Designing a minibinder against the biopolymer transport protein ExbD from Janthinobacterium

Target sequence: MFTIKAIIKDDVNVQIDGKNFTSRQEIVNKLSNLLKNYPDAALHIEADSNVYFRAIGNIIYASQQVGVPKKNISITTPEGSIFK

Starting binder: MKFTLVELPKEASKLIPKSLIKSLFKGSPVYIAKDNKDFVTLLIPLPEKAIEIAGLNEKDIAEEIKNIFKFIASLKLDDKELLDKIKVEIIDLQ

Predicted structure:
Amino acid sequence: MFTIKAIIKDDVNVQIDGKNFTSRQEIVNKLSNLLKNYPDAALHIEADSNVYFRAIGNIIYASQQVGVPKKNISITTPEGSIFK
Amino acid sequence: MKFTLVELPKEASKLIPKSLIKSLFKGSPVYIAKDNKDFVTLLIPLPEKAIEIAGLNEKDIAEEIKNIFKFIASLKLDDKELLDKIKVEIIDLQ
Repeated sequence: MFTIKAIIKDDVNVQIDGKNFTSRQEIVNKLSNLLKNYPDAALHIEADSNVYFRAIGNIIYASQQVGVPKKNISITTPEGSIFK
Repeated sequence: MKFTLVELPKEASKLIPKSLIKSLFKGSPVYIAKDNKDFVTLLIPLPEKAIEIAGLNEKDIAEEIKNIFKFIASLKLDDKELLDKIKVEIIDLQ
């Protein structure tokens, strides 16, 4: 299974494939293209413990827009996986 | 000073870890303003810098935070009516 990793280390940026995105539409476009090639991809969101909600909200919004199944979504913080 | 006021049904509050809330609010303290059999109400500082970084007006900030809490709870809770009881508003104290 292909895994899309979304890394959040600051308040506004979502990093995917080494590139930073601050716009939710850009993230939608990026995820949409990845799902074309990998329709069953998992989405792993890695959020730093000291960020603000904006970047997290952007990746959540984008995942819902492109239709990543909730069962394929995981969120991880430095204290470990939120849903094991 | 402004605060985010989050009202969560008791069942949803058990599904949202404090570590995640800290990640959503830049490590801010989370105060419990109310805790009864039906709801937990959280009060979380929202400094001016955080509002500037968000780049949204207060109504949109509240809506975005609400949608994040609903999404997170929905990963484990399959009850739309209960999830729709989650409320968020931005309030000014003093």

All structures here are computed, and every verdict on binding is a prediction from a modeled interface, not a measurement.

Problem. What does P17V do in a binder loop?

Solution. It scores above the starting design and becomes the current lead. Pro17 rests against target Ile82, while Val17 also reaches Lys84. A branched side chain on a freer backbone may fit this target loop better.

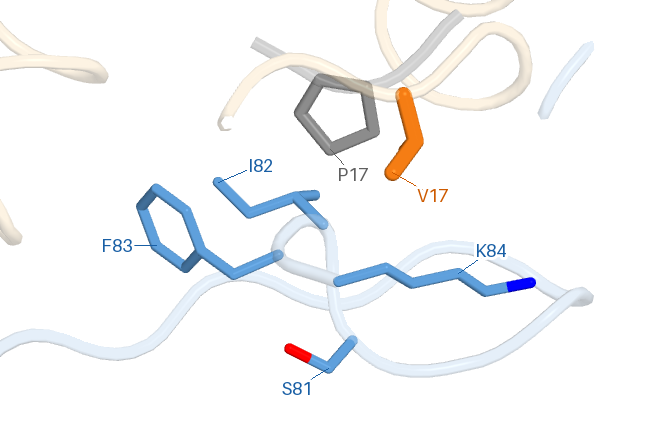
P17V beside target Ile82 and Lys84, with the old side chain gray, the new one orange and target residues blue. In every panel, a dashed line is a polar contact in that particular model; the text counts only contacts that most of the models share.

Problem. How does S74Y+K76Y, in binder helix 4, compare with the current lead?

Solution. It scores below, so the lead stays. Ser74's hydrogen bond to target Lys70 gives way to packing and a backbone hydrogen bond. Tyr76 meets target Phe83 as Lys76 does, but binder Ile72 loses that ring. The bulky tyrosines may disturb the local fit.

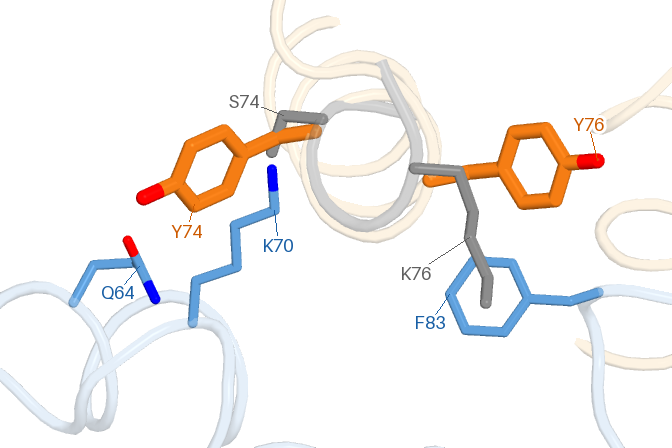
S74Y+K76Y near target Gln64, Lys70 and Phe83.

Problem. What follows from V17I+S23E, in the binder's loop and helix 2?

Solution. The predicted effect is strongly negative, and the pair is dropped. No reliable complex emerges. In the lead, Ser23 hydrogen-bonds to the backbone of target Asp48, where glutamate could bring crowding and charge repulsion. The larger Ile17 may also contribute.

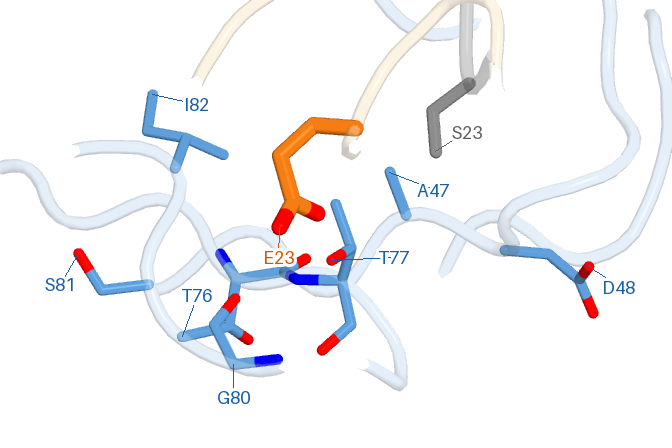
S23E laid onto the earlier design's pose, near target Asp48 and Thr77.

Problem. How does L75M fare in binder helix 4?

Solution. It scores far below the current lead and is discarded. Methionine keeps leucine's contacts with target Lys70 and Phe83, yet binder Ser23 and Lys26 lose hydrogen bonds to target Asp48 and Val51. Leucine's branched shape may help seat the whole binder.

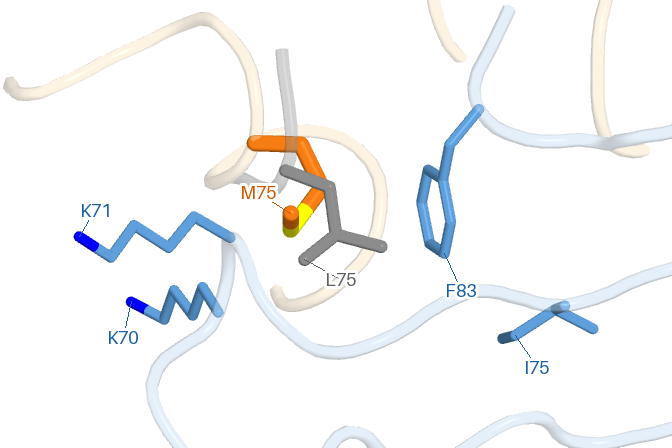
L75M beside target Lys70 and Phe83.

Problem. What happens with L20F+A50L, in binder helices 2 and 3?

Solution. The predicted effect is positive, making this the current lead. Phe20 keeps leucine's contact with target Ile82 and adds Ile75, plausibly filling more hydrophobic space. Leu50 lies against target Tyr52 as alanine does and adds a backbone hydrogen bond. Binder Val17 also pairs backbones with target Ile82. Neither change can be credited alone.

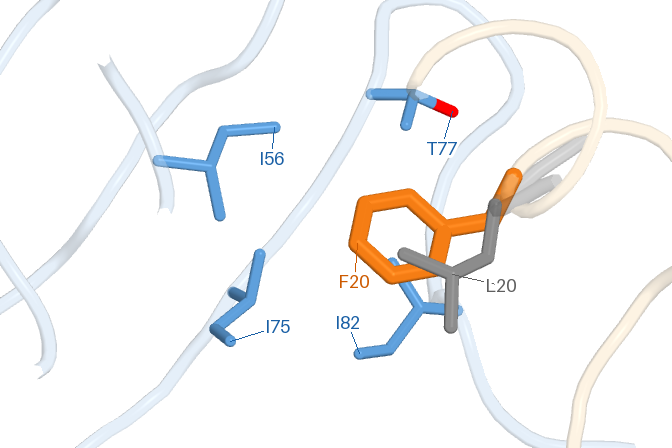
L20F among target Ile56, Ile75, Thr77 and Ile82.

Problem. Where does F71M, in binder helix 4, land?

Solution. It scores far below the current lead, so Phe71 stays. The ring spans target Ile60, Gln64 and Ile73, whereas methionine keeps Ile60 and shifts toward Tyr61. A flexible chain probably covers this patch less well than a broad ring.

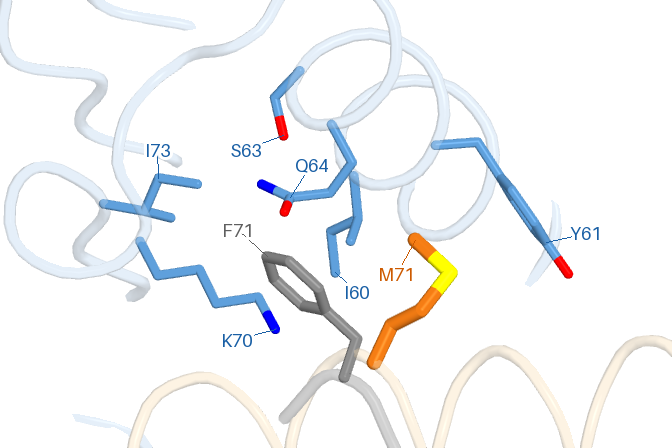
F71M near target Ile60, Tyr61, Gln64 and Ile73.

Problem. The next step is F25V+L93E, in a binder loop and strand 4. What results?

Solution. It scores above the current lead and replaces it. Both residues at position 25 only graze target Val51 and Tyr52, and position 93 makes no lasting contact. Binder Ser23 and Leu24 regain contacts with target Asp48 and Phe53, while others vanish. The changed residues' own contacts do not explain the gain.

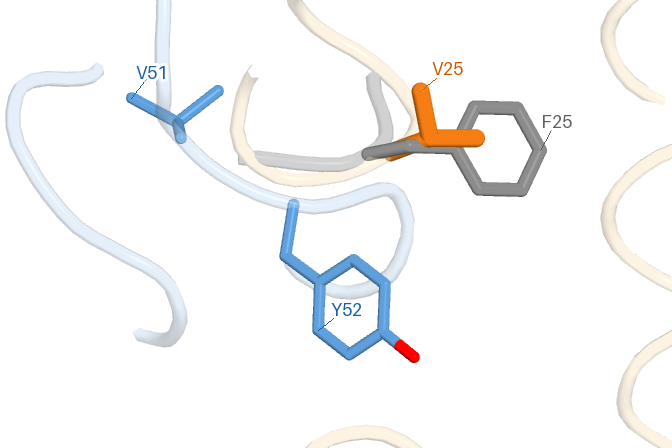
F25V beside target Val51 and Tyr52.

Problem. What is the effect of L24I+L56W, in binder helix 2 and the loop after helix 3?

Solution. The predicted effect is strongly negative, and the lead stands. Ile24 keeps target Phe53 but loses Ile56, and Trp56 keeps Phe53 but loses Arg54. Binder Lys26 also gives up its salt bridge to target Asp11. Either change could be responsible.

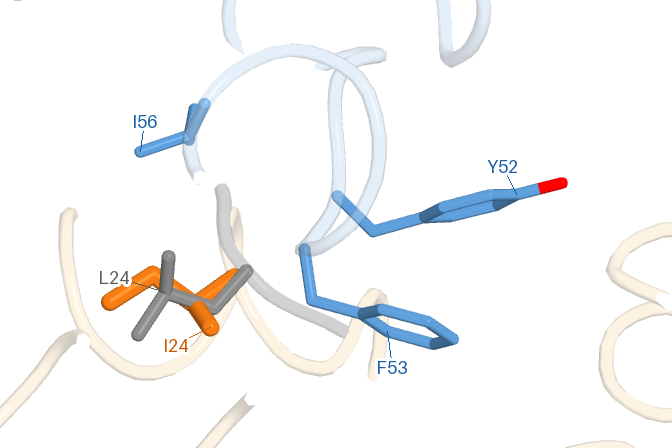
L24I near target Tyr52, Phe53 and Ile56.

Problem. How does S23A+L24I do in binder helix 2?

Solution. It scores level with the current lead, which is retained. Ala23 trades serine's hydrogen bond to target Asp48 for packing on Ser49 and a backbone bond with Tyr52. Ile24 preserves leucine's contacts with target Phe53 and Ile56. That tolerance suggests Trp56 causes the previous drop.

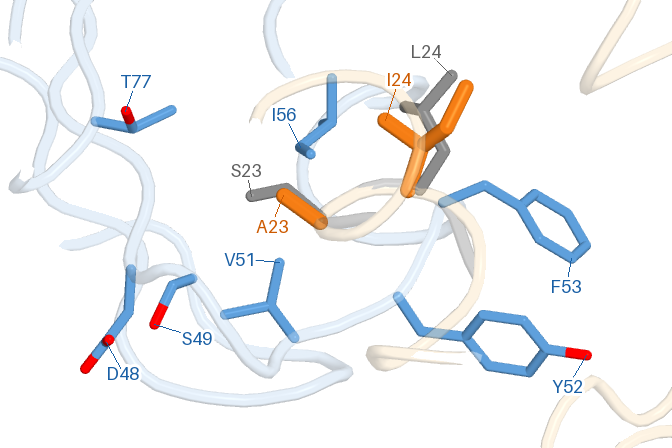
S23A+L24I near target Asp48, Ser49, Phe53 and Ile56.

Problem. What about S23A+L56W, in binder helix 2 and the loop after helix 3?

Solution. This pair scores far below the current lead and is set aside. Ala23 touches target Thr77 instead of bonding to Asp48. Trp56 keeps target Arg54 but loses Phe53, as does the backbone of binder Leu24. Tryptophan, common to both drops, seems too bulky to hold Phe53 and Arg54 together as leucine does.

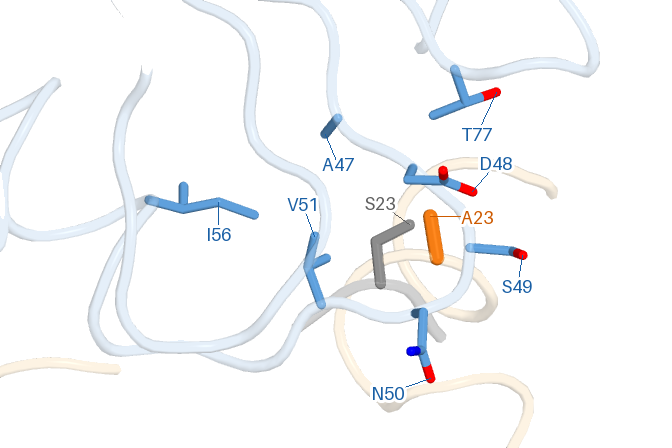
S23A near target Asp48, Ser49 and Thr77.

Problem. What does L46I+E64V do in a binder loop and helix 4?

Solution. Its predicted effect is strongly negative, so it is not kept. Ile46 contacts target Tyr52 more than leucine does, and Val64 still meets Phe53. However, valine cannot form Glu64's salt bridge with target Arg24, a plausible but unisolated cause.

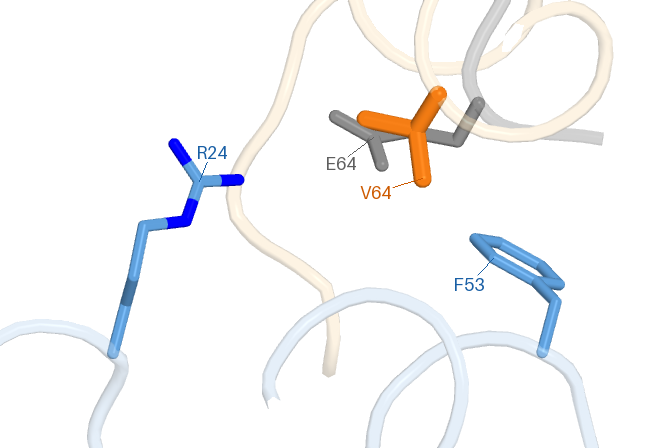
E64V beside target Arg24 and Phe53.

Problem. How does L46F+I51G, in a binder loop and helix 3, turn out?

Solution. It scores far below the current lead and is dropped. Both original residues merely brush target Tyr52, and neither replacement makes steady contact. Binder Leu24 loses its backbone bond with target Phe53. Glycine may loosen the helix, or phenylalanine may disturb the binder's own packing.

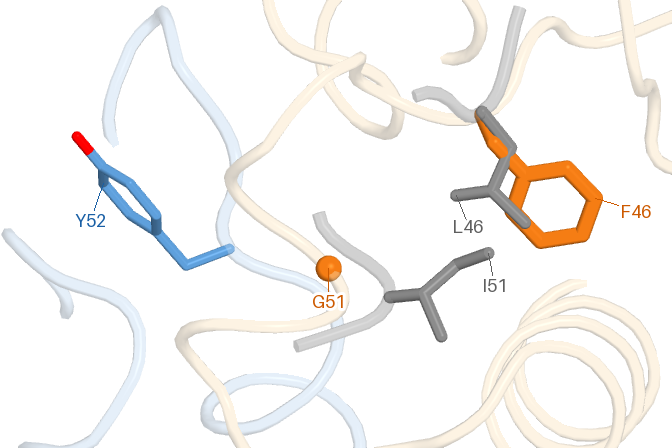
L46F+I51G near target Tyr52.

Problem. What comes of A54R+L56Y, in binder helix 3 and the following loop?

Solution. The predicted effect is sharply negative, leaving the lead in place. The model cannot position this variant confidently. In the lead, Ala54 nestles against target Tyr52 and Phe53 and makes a backbone hydrogen bond to Arg54. Arginine there could crowd the rings and repel target Arg54, while Tyr56 may share tryptophan's size problem.

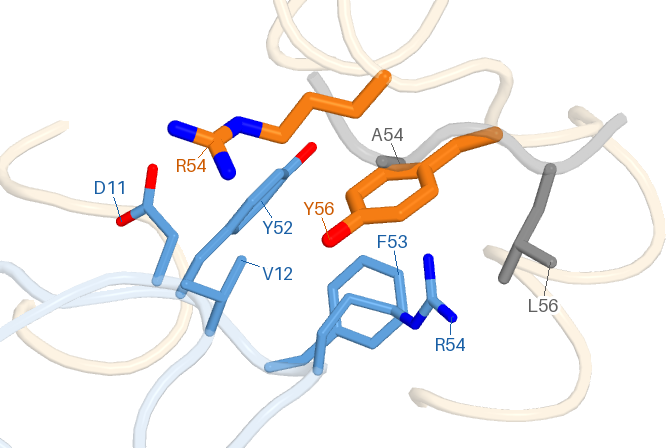
A54R+L56Y laid onto the earlier design's pose, near target Tyr52, Phe53 and Arg54.

Problem. What does T4V+N57S do in binder strand 1 and a loop?

Solution. The predicted effect is about neutral, and the lead is unchanged. Neither position steadily touches the target before or after. Contacts shift elsewhere, including loss of binder Lys26's salt bridge to target Asp11, which therefore seems dispensable here.

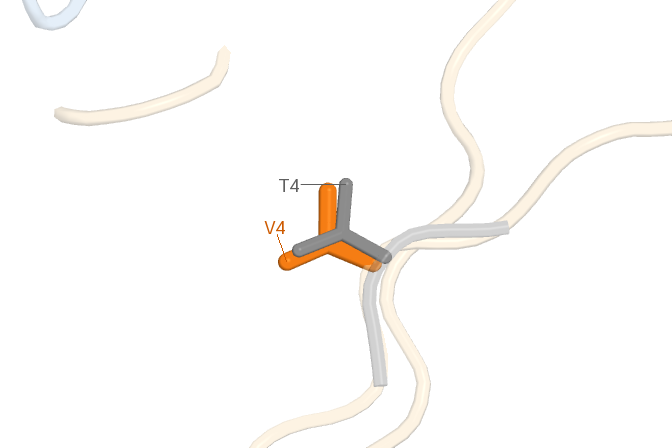
T4V, with no target residue close enough to be drawn.

Problem. How does I16T+I72Q fare, in a binder loop and helix 4?

Solution. It scores far below the current lead and is discarded. Its placement is too uncertain to read contacts. In the lead, Ile72 lies against target Ile82 and Phe83, and Ile16 skims Ile82 and Lys84. Polar replacements probably suit this largely hydrophobic patch poorly.

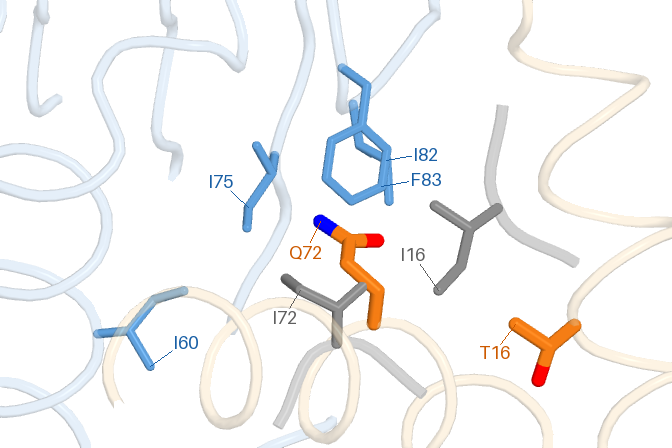
I16T+I72Q near target Ile60, Ile75, Ile82 and Phe83.

Problem. Where does T4V+S23A, in binder strand 1 and helix 2, land?

Solution. It roughly ties with the current lead, which stays. Val4, like threonine, makes no steady target contact. Ala23 again swaps the bond to target Asp48 for contacts with Ser49 and Tyr52, suggesting that serine's hydroxyl is optional.

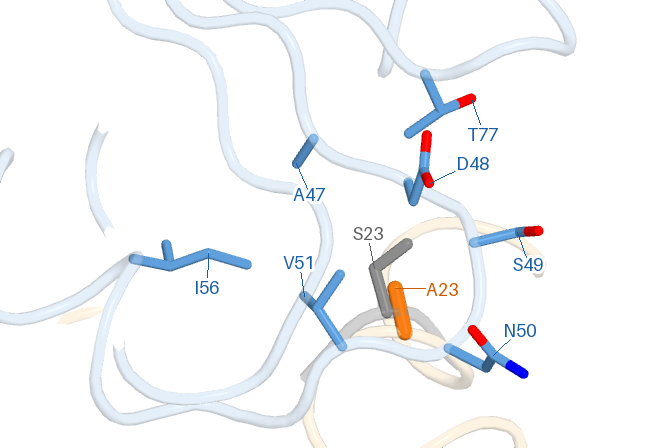
S23A near target Asp48, Ser49 and Val51.

Problem. What results from E64Q+I72Y in binder helix 4?

Solution. The predicted effect is strongly negative, and neither change is kept. No trustworthy binding arrangement appears. Glutamine lacks the charge that pairs Glu64 with target Arg24, and tyrosine may overfill Ile72's place against target Ile82 and Phe83. Their shares cannot be separated.

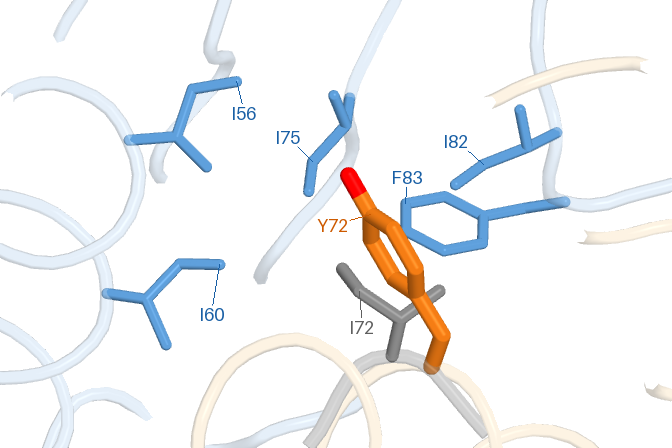
I72Y near target Ile60, Ile82 and Phe83.

Problem. How does L46Y+L75V compare, in a binder loop and helix 4?

Solution. It scores far below, and the current lead holds. The modeled complex is again unreliable. Valine may be too short to reach target Lys70 and Phe83 as Leu75 does, while tyrosine adds bulk where Leu46 only grazes target Tyr52.

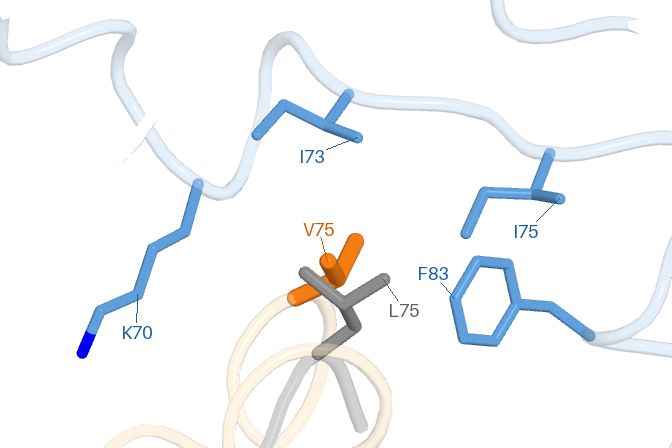
L75V near target Lys70, Ile73 and Phe83.

The best design overall carries P17V+L20F+F25V+A50L+L93E. It scores far above the start, with a confidently predicted interface.

Final binder: MKFTLVELPKEASKLIVKSFIKSLVKGSPVYIAKDNKDFVTLLIPLPEKLIEIAGLNEKDIAEEIKNIFKFIASLKLDDKELLDKIKVEIIDEQ

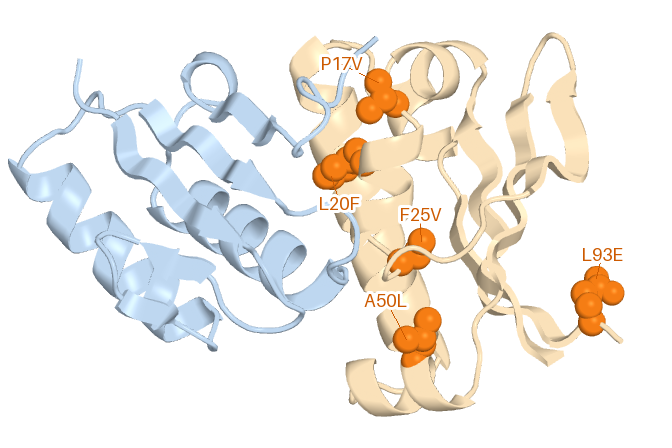
The final complex, with the target pale blue, the binder pale orange and side chains that differ from the start as orange spheres.

The predictions favor well-fitted hydrophobic side chains on three target patches. Around target Tyr52 and Phe53, the binder uses leucine or isoleucine at 24, small Ala54, Leu56, and isoleucines at 61, 65 and 68. Against target Ile82 and Phe83, it uses Val17, Phe20, Ile72 and Leu75. Over target Ile60 and Gln64, it uses the ring of Phe71. Single changes directly support the choices at 17, 71 and 75, while evidence elsewhere comes from paired changes or contacts alone.

Among the binder's polar contacts, the predictions favor keeping acidic Glu64 opposite target Arg24 and the backbone bond from position 24 to target Phe53. Position 23 accepts serine or alanine, and the salt bridge from Lys26 to target Asp11 appears less essential.

They disfavor methionine at binder positions 71 and 75 and large aromatics at 56. More tentatively, they disfavor glutamate at 23, arginine at 54, polar or bulky residues at 72, glycine at 51, tyrosines at 74 and 76, and replacing Leu46.